Researcher: The target is a Pseudoxanthomonas protein containing a peptidase S12 Pab87-related C-terminal domain: MRLPASLLLAATLCALPWHVAAQAAPDQGVLISQDTLDGYTGRYLTPDRLALRVWREGSVLKLQPDGGAPTTLIADSETTFHTSGGAARVEFAFDAADQVSHLLLVQGGATVKALRQQ

The starting binder is a nanobody: QVQLVESGGALVQPGGSLRLSCAASGFTVSDYLMRWYRQAPGKEREWVATILPVSGYTAYEDSVKGRFTISRDDARNTVYLQMNSLKPEDTAVYYCAKADDSWDLSSEYQSWGQGTQVTVSS

Co-folded model of the target and the binder:
């Protein structure tokens, strides 16, 4: 079985979450300005009609799929995050006007695109 | 080689229940988006339900929400569709699909099984 490219991205981004050998302190991530985090908030919808809500609580983002429990997004960079517990990564992506147009949810061997809703 | 084998389709009365199975080989179901589609006579194949890799989050077409449940048994490498409160309009061939491209629901971006017939007699 070959490793997917998403596994390489996990190891490259922070080397923290995807080996899941958790340490007490390191899973706090990179500090991102509240203005930047506020730019990511909103509702996102996959082609499969899974709605994801993203909002800020203090210095962190939260992600909640409809019908699921919220989780905390921990920043690995200005645009890349991993979920608490390390099961998934989220990358925010931008349009030509530098506004967030979608997010990519990376889990296992798959990447799921969710478009930002108006 | 990717293979998907659906089973469990039957003739049932309105209000009845069925559980469809999709046995997969050649890949690990928990690593991919897995989907159910259906095709009624004279209609295009349409998306019904999705289960996401790893997390197992699910999503459903509006007409089946609350009646159908997609699930996964990773140890058996099998995806299920539990169908409750069946209606005549649920009559279709049901197909299991592995997403080859997670961005698009169109049929050319999926790997398909052969389908299993569900008939709900009125």
């Amino acid at each position: 079985m070959r490793l997917p490219a998403s596994l390489l991205l996990a190891a490259t981004l922070c080397a923290l979450p995807w080996h899941v050998a958790a340490q007490a302190a390191p899973d706090q991530g990179v500090l991102i300005s509240q203005d930047t985090l506020d730019g990511y908030t909103g509702r996102y919808l996959t082609p499969d009609r899974l709605a994801l809500r993203v909002w800020r609580e203090g210095s962190v983002l939260k992600l909640q799929p409809d019908g699921g429990a919220p989780t905390t997004l921990i920043a690995d960079s200005e645009t890349t995050f991993h979920t608490s517990g390390g099961a998934a990564r989220v990358e925010f992506a931008f349009d030509a006007a530098d506004q967030v147009s979608h997010l990519l949810l990376v889990q296992g061997g798959a990447t799921v695109k969710a478009l930002r809703q108006q | 080689q990717v293979q998907l084998v659906e089973s469990g389709g039957a003739l049932v009365q309105p209000g009845g229940s069925l559980r469809l199975s999709c046995a997969a080989s050649g890949f690990t179901v928990s690593d991919y988006l897995m989907r159910w589609y259906r095709q009624a006579p004279g209609k295009e194949r349409e998306w019904v339900a999705t289960i996401l890799p790893v997390s197992g989050y699910t999503a459903y077409e509006d007409s089946v929400k609350g009646r159908f449940t997609i699930s996964r048994d990773d140890a058996r490498n099998t995806v299920y569709l539990q169908m409750n409160s069946l209606k005549p309009e649920d009559t279709a061939v049901y197909y299991c699909a592995k997403a080859d491209d997670s961005w698009d629901l169109s049929s050319e971006y999926q790997s398909w099984g052969q389908g299993t017939q569900v008939t709900v007699s009125s």

How does it sit?

Modeller: Every structure and outcome here is a computed view of the interface, not a laboratory measurement. Numbering is sequential along each chain. The binder's R35 forms a salt bridge with target D48, which binder T50 and W47 also contact, while binder D62 pairs with target R49. CDR2 lies across target L50, P65 and Q107, and CDR3 reaches target P47, T111 and K113.

Researcher: Take that as the baseline. In CDR1, L33 grazes target A110 and V112. Does L33P hurt or help binding?

Modeller: It is predicted to hurt, and the mutant has no reliable pose. Proline removes a backbone NH and restricts the chain, which may distort CDR1.

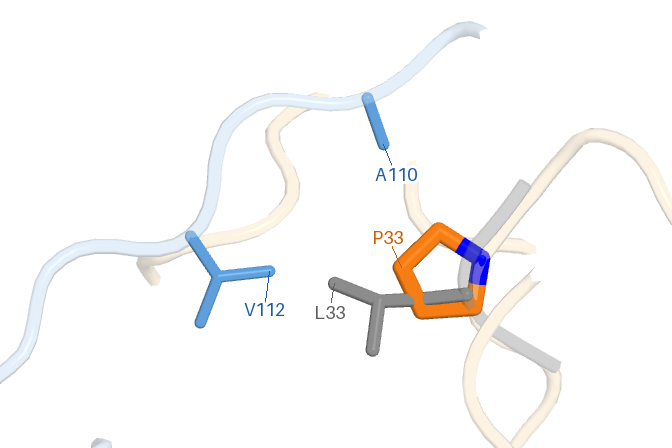
L33P is shown near target A110 and V112, with the old side chain gray, the new one orange and target residues blue. In every panel, a dashed line is a polar contact in that particular model; some don't hold up in repeat predictions, and the text doesn't count them.

Researcher: In CDR2, P53 rests against target Q107 and A110. Does P53Q improve complementarity?

Modeller: No, predicted binding worsens, and the placement becomes uncertain. Proline may hold the loop in a shape that flexible glutamine cannot maintain.

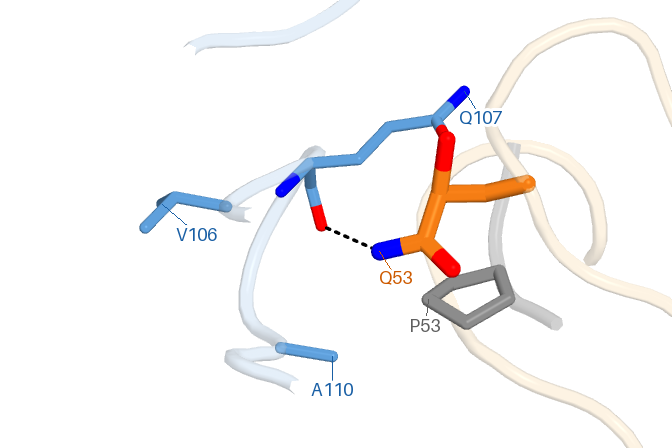
P53Q is shown with target V106, Q107 and A110.

Researcher: L33P+D100K pairs that same CDR1 proline with a charge reversal in CDR3, where D100 has no steady target contact. Does it strengthen or weaken the complex?

Modeller: It weakens the modelled complex, leaving no dependable pose. L33P is already unfavorable alone, so the lysine's own effect is unclear.

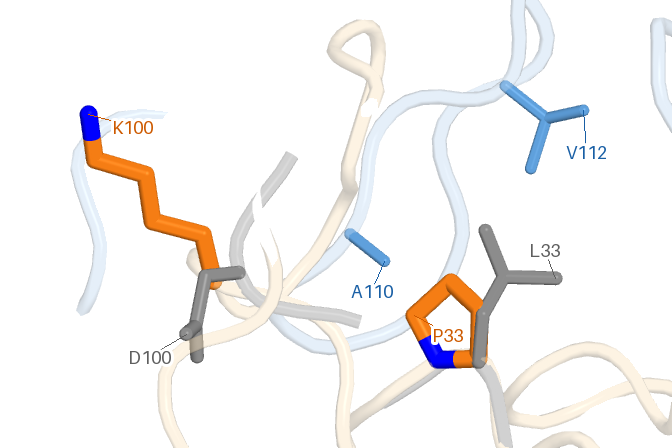
L33P+D100K is overlaid on the baseline pose beside target A110 and V112.

Researcher: T50 in CDR2 sits against target D48 and hydrogen-bonds to it. Does T50I help or hurt?

Modeller: It is expected to hurt. The new contacts are uncertain, but isoleucine has no hydroxyl to offer the carboxylate, a likely cost.

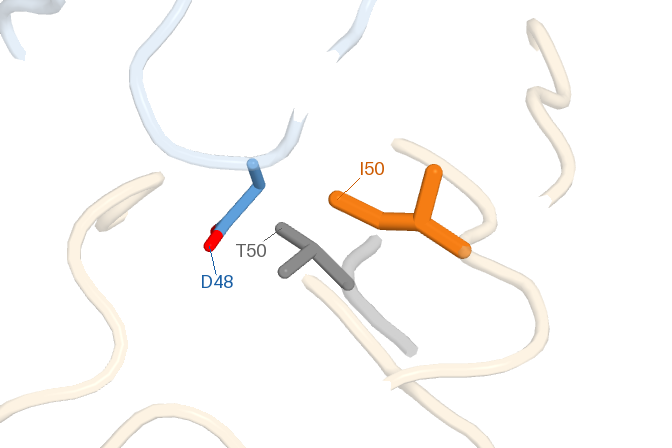
T50I is shown with target D48.

Researcher: In CDR3, S102 hydrogen-bonds to the backbone of target T111, and binder L105 touches target P47. Does S102N+L105G improve the fit?

Modeller: No, computed binding worsens, with no clear pose. Asparagine might misplace the hydrogen bond, and glycine gives up a nonpolar side chain, but their effects cannot be separated.

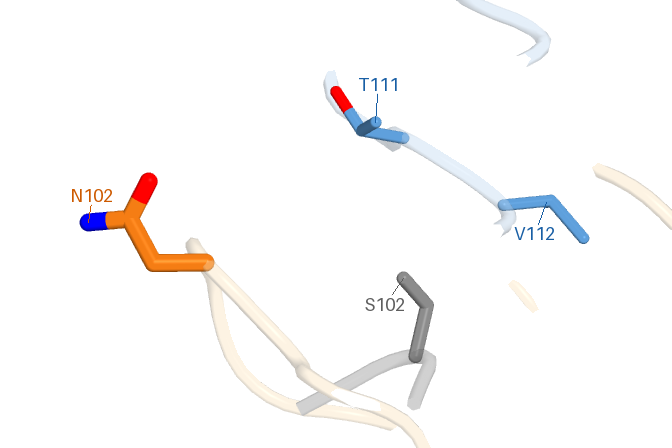
S102N is overlaid on the baseline pose near target T111 and V112.

Researcher: T50V+V54T changes the partner of target D48 and a CDR2 valine lying against target Q107. Is the complex stronger or weaker?

Modeller: Weaker, by prediction, and it cannot be placed reliably. Valine keeps threonine's shape at position 50 but lacks its hydroxyl. That may matter, though V54T could also contribute.

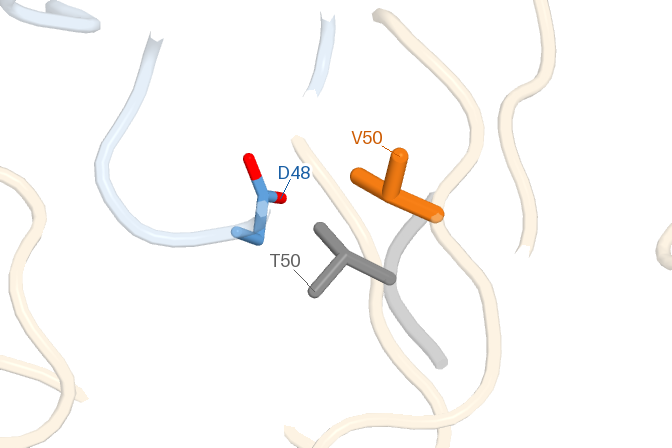
T50V is shown beside target D48.

Researcher: W103 in CDR3 leans on target T111 and K113. Does W103S hurt or help?

Modeller: It helps predicted binding greatly and becomes the baseline. S103 hydrogen-bonds to the backbone of both target residues. This stretch seems to suit a small polar partner better than a bulky ring.

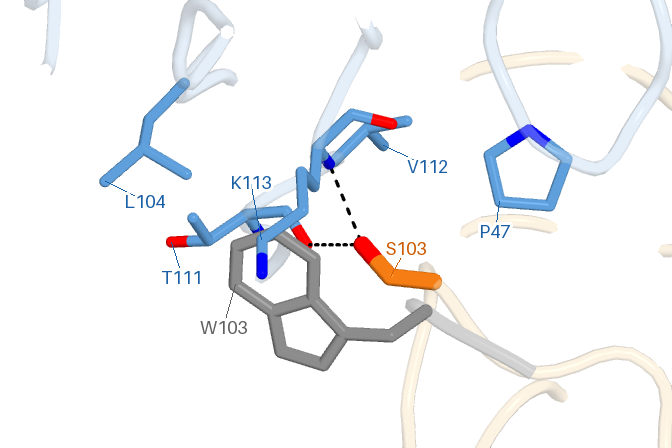
W103S is shown with target P47, T111, V112 and K113.

Researcher: Binder V54 now contacts target A87 as well as Q107. Does V54P improve complementarity?

Modeller: No, modelled binding is far worse. P54 still meets target Q107 but loses A87, and binder P53 loses its contact with Q107. Consecutive prolines may bend the loop unfavorably.

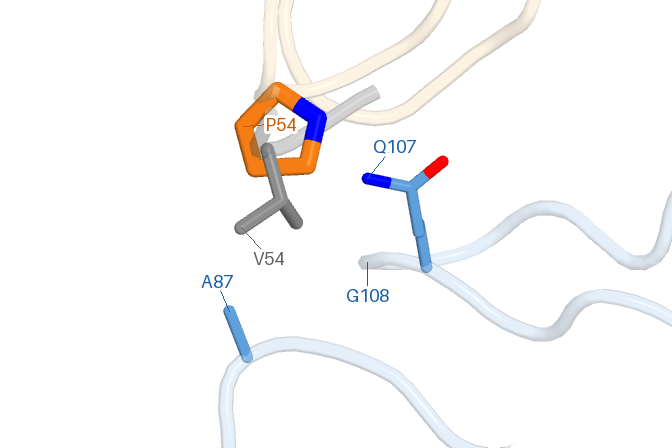
V54P is shown with target A87, Q107 and G108.

Researcher: The binder's L52 lies against target L50, and its V54 against target A87 and Q107. Does L52N+V54I strengthen or weaken the complex?

Modeller: It is predicted to weaken it sharply, leaving no trustworthy pose. Asparagine may spoil the contact between leucines, or isoleucine may crowd its site.

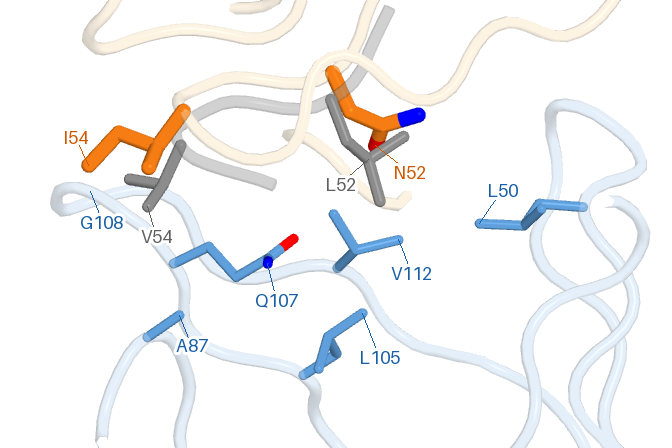
L52N+V54I is shown with target L50, A87, L105 and Q107.

Researcher: T50K puts a positive charge where threonine hydrogen-bonds to target D48. Does that help or hurt?

Modeller: It hurts badly in the prediction, and the pose is unresolved. Binder R35 already pairs with that aspartate, and lysine is probably too long for threonine's place.

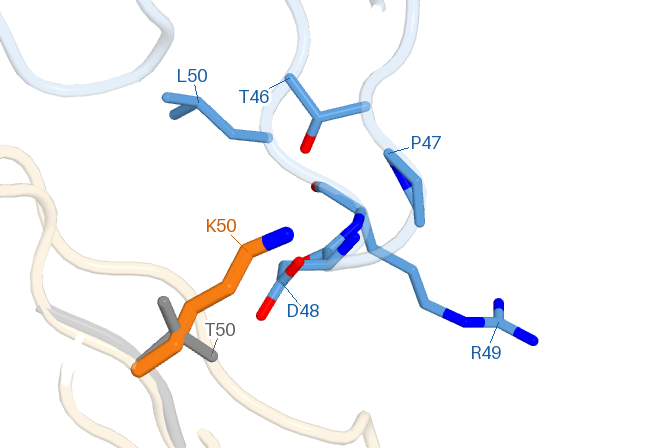
T50K is overlaid on the baseline pose near target P47, D48, R49 and L50.

Researcher: Does V54T alone improve on valine's fit against target A87 and Q107?

Modeller: No, expected binding falls steeply. T54 only brushes target Q107 and G108, and binder S103 loses its bond to target K113. Since the shapes are similar, valine's nonpolar character probably matters.

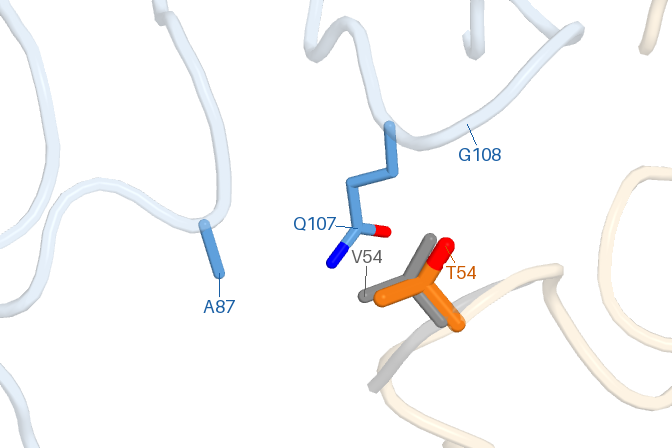
V54T is shown with target A87, Q107 and G108.

Researcher: Binder D31 shares a backbone hydrogen bond with target G109, while binder S102 now only skims target D48 and A110 through V112. Does D31N+S102T strengthen or weaken the complex?

Modeller: It strengthens the predicted complex, and both mutations join the baseline. T102 hydrogen-bonds to the backbone of target T111 and presses against V112, while N31 just grazes target G108 and A110. Binder Y57 gains contact with target L52 and L105, although binder S103 loses its bond to target K113. Threonine's extra methyl may seat CDR3 better, but neither mutation can take sole credit.

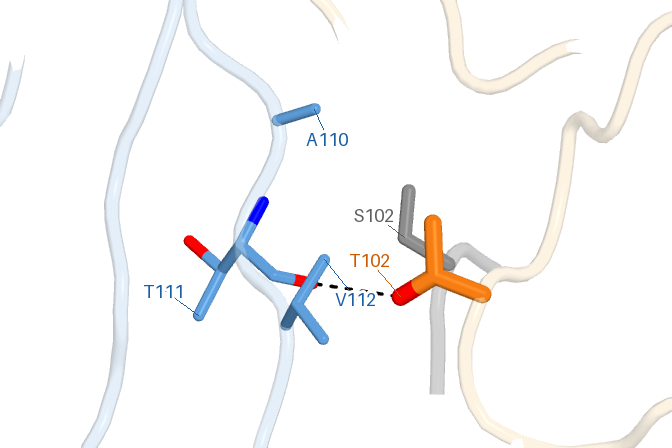
S102T is shown with target A110, T111 and V112.

Researcher: Y57 in CDR2 now covers target L50, L52, P65 and L105. Does Y57W hurt or help?

Modeller: It is predicted to help and is carried forward. W57 keeps those contacts and adds target L63. The larger ring probably covers this hydrophobic patch more fully.

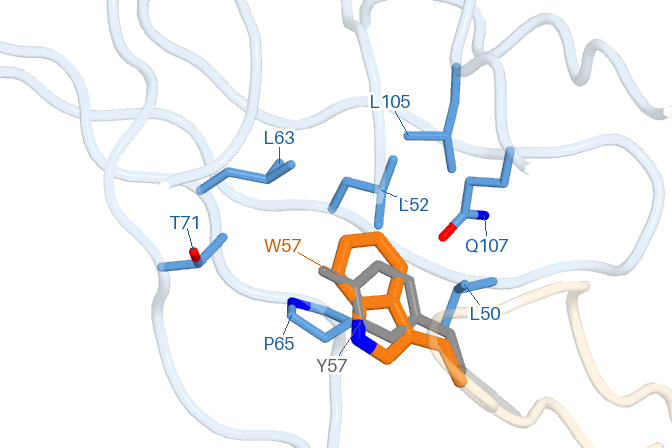
Y57W is shown with target L50, L52, L63, P65 and L105.

Researcher: In this baseline, binder S103 makes only light contact with target P47. Does S103N improve complementarity?

Modeller: No, computed binding is about the same, so serine stays. N103 rests on target P47 and hydrogen-bonds to the backbone of T111 and K113. Binder S55 gains a backbone hydrogen bond with target Q107, but binder T102 loses its packing against target V112. The gains and the loss may cancel.

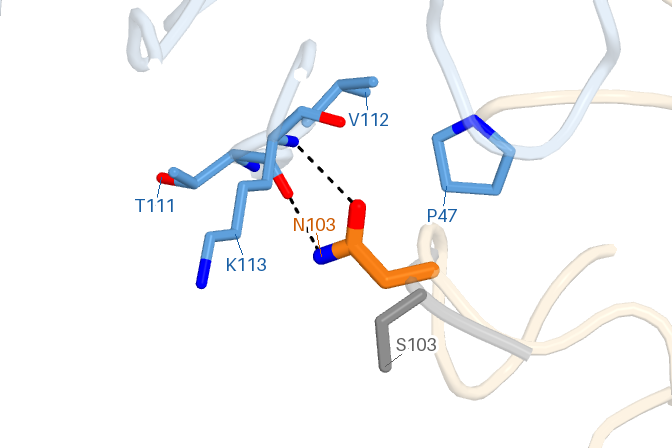
S103N is shown with target P47, T111, V112 and K113.

Researcher: W57Y+A59H restores tyrosine on the hydrophobic patch and enlarges a CDR2 alanine touching target L50. Is the complex stronger or weaker?

Modeller: Much weaker, as modelled, with no credible pose. The reversal presumably surrenders tryptophan's gain, but earlier baselines accommodate tyrosine, so crowding by histidine probably contributes.

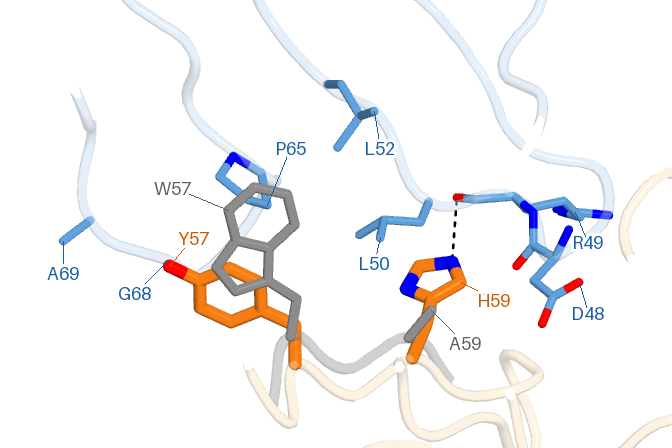
W57Y+A59H is shown with target R49, L50, L52 and P65.

Researcher: Binder N31 now has the backbone bond to target G109, and binder T102 engages target T111 and V112. Does N31W+T102W help or hurt?

Modeller: It is expected to hurt greatly. W31 lies against target G108 and G109, and W102 against target A110 through V112, but both hydrogen bonds disappear. Bulk seems a poor substitute for them.

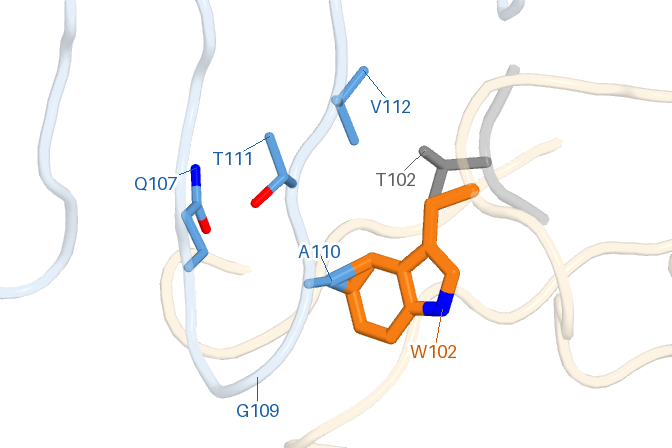
T102W is shown with target A110, T111 and V112.

Researcher: Binder L33 lightly touches target D48 and V112, and binder T102 still holds target T111 and V112. Does L33N+T102S improve the fit?

Modeller: No, predicted binding is far worse. N33 only brushes target A110 and V112. S102 loses the bond to target T111 and the close contact with V112, and binder V54 loses its packing against target Q107. The missing methyl may loosen CDR3, though making position 33 polar could matter as much.

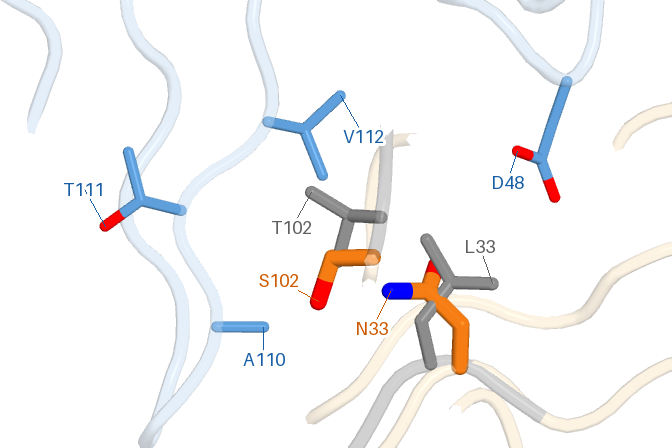
L33N+T102S is shown with target D48, A110, T111 and V112.

Researcher: Which design comes out best overall?

Modeller: D31N+Y57W+S102T+W103S, which has a confidently modelled interface and is predicted to bind far better than the start: QVQLVESGGALVQPGGSLRLSCAASGFTVSNYLMRWYRQAPGKEREWVATILPVSGWTAYEDSVKGRFTISRDDARNTVYLQMNSLKPEDTAVYYCAKADDTSDLSSEYQSWGQGTQVTVSS

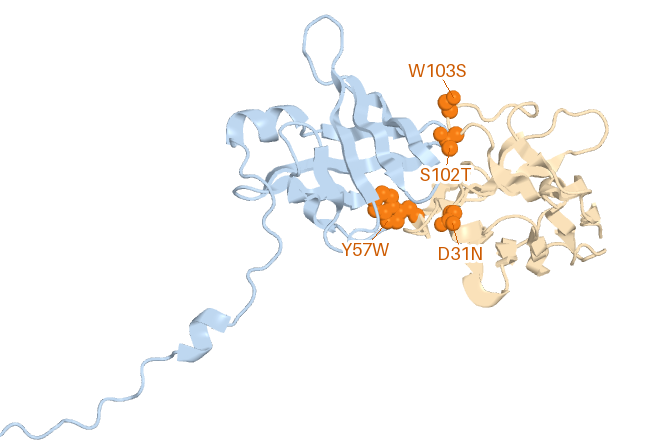
The final complex is shown with the target pale blue, the binder pale orange and the mutated side chains as orange spheres.

Researcher: What does this target want from a binder?

Modeller: The predictions favor polar partners for target D48, supplied by binder R35 and the short hydroxyl side chain of T50. On the hydrophobic patch of target L50, L52, L63, P65 and L105, they favor a broad aromatic, binder W57, accompanied by binder L52 and a small A59. Near target Q107, they prefer the binder's rigid P53 and compact, nonpolar V54.

Along target G109 through K113, they favor modest polar side chains and hydrogen bonds to the backbone, with threonine at binder position 102, alongside N31, and serine or asparagine at 103. In the binder, they argue against tryptophan facing that stretch, proline at 33 or 54, threonine at 54, and a nonpolar or long charged side chain at 50.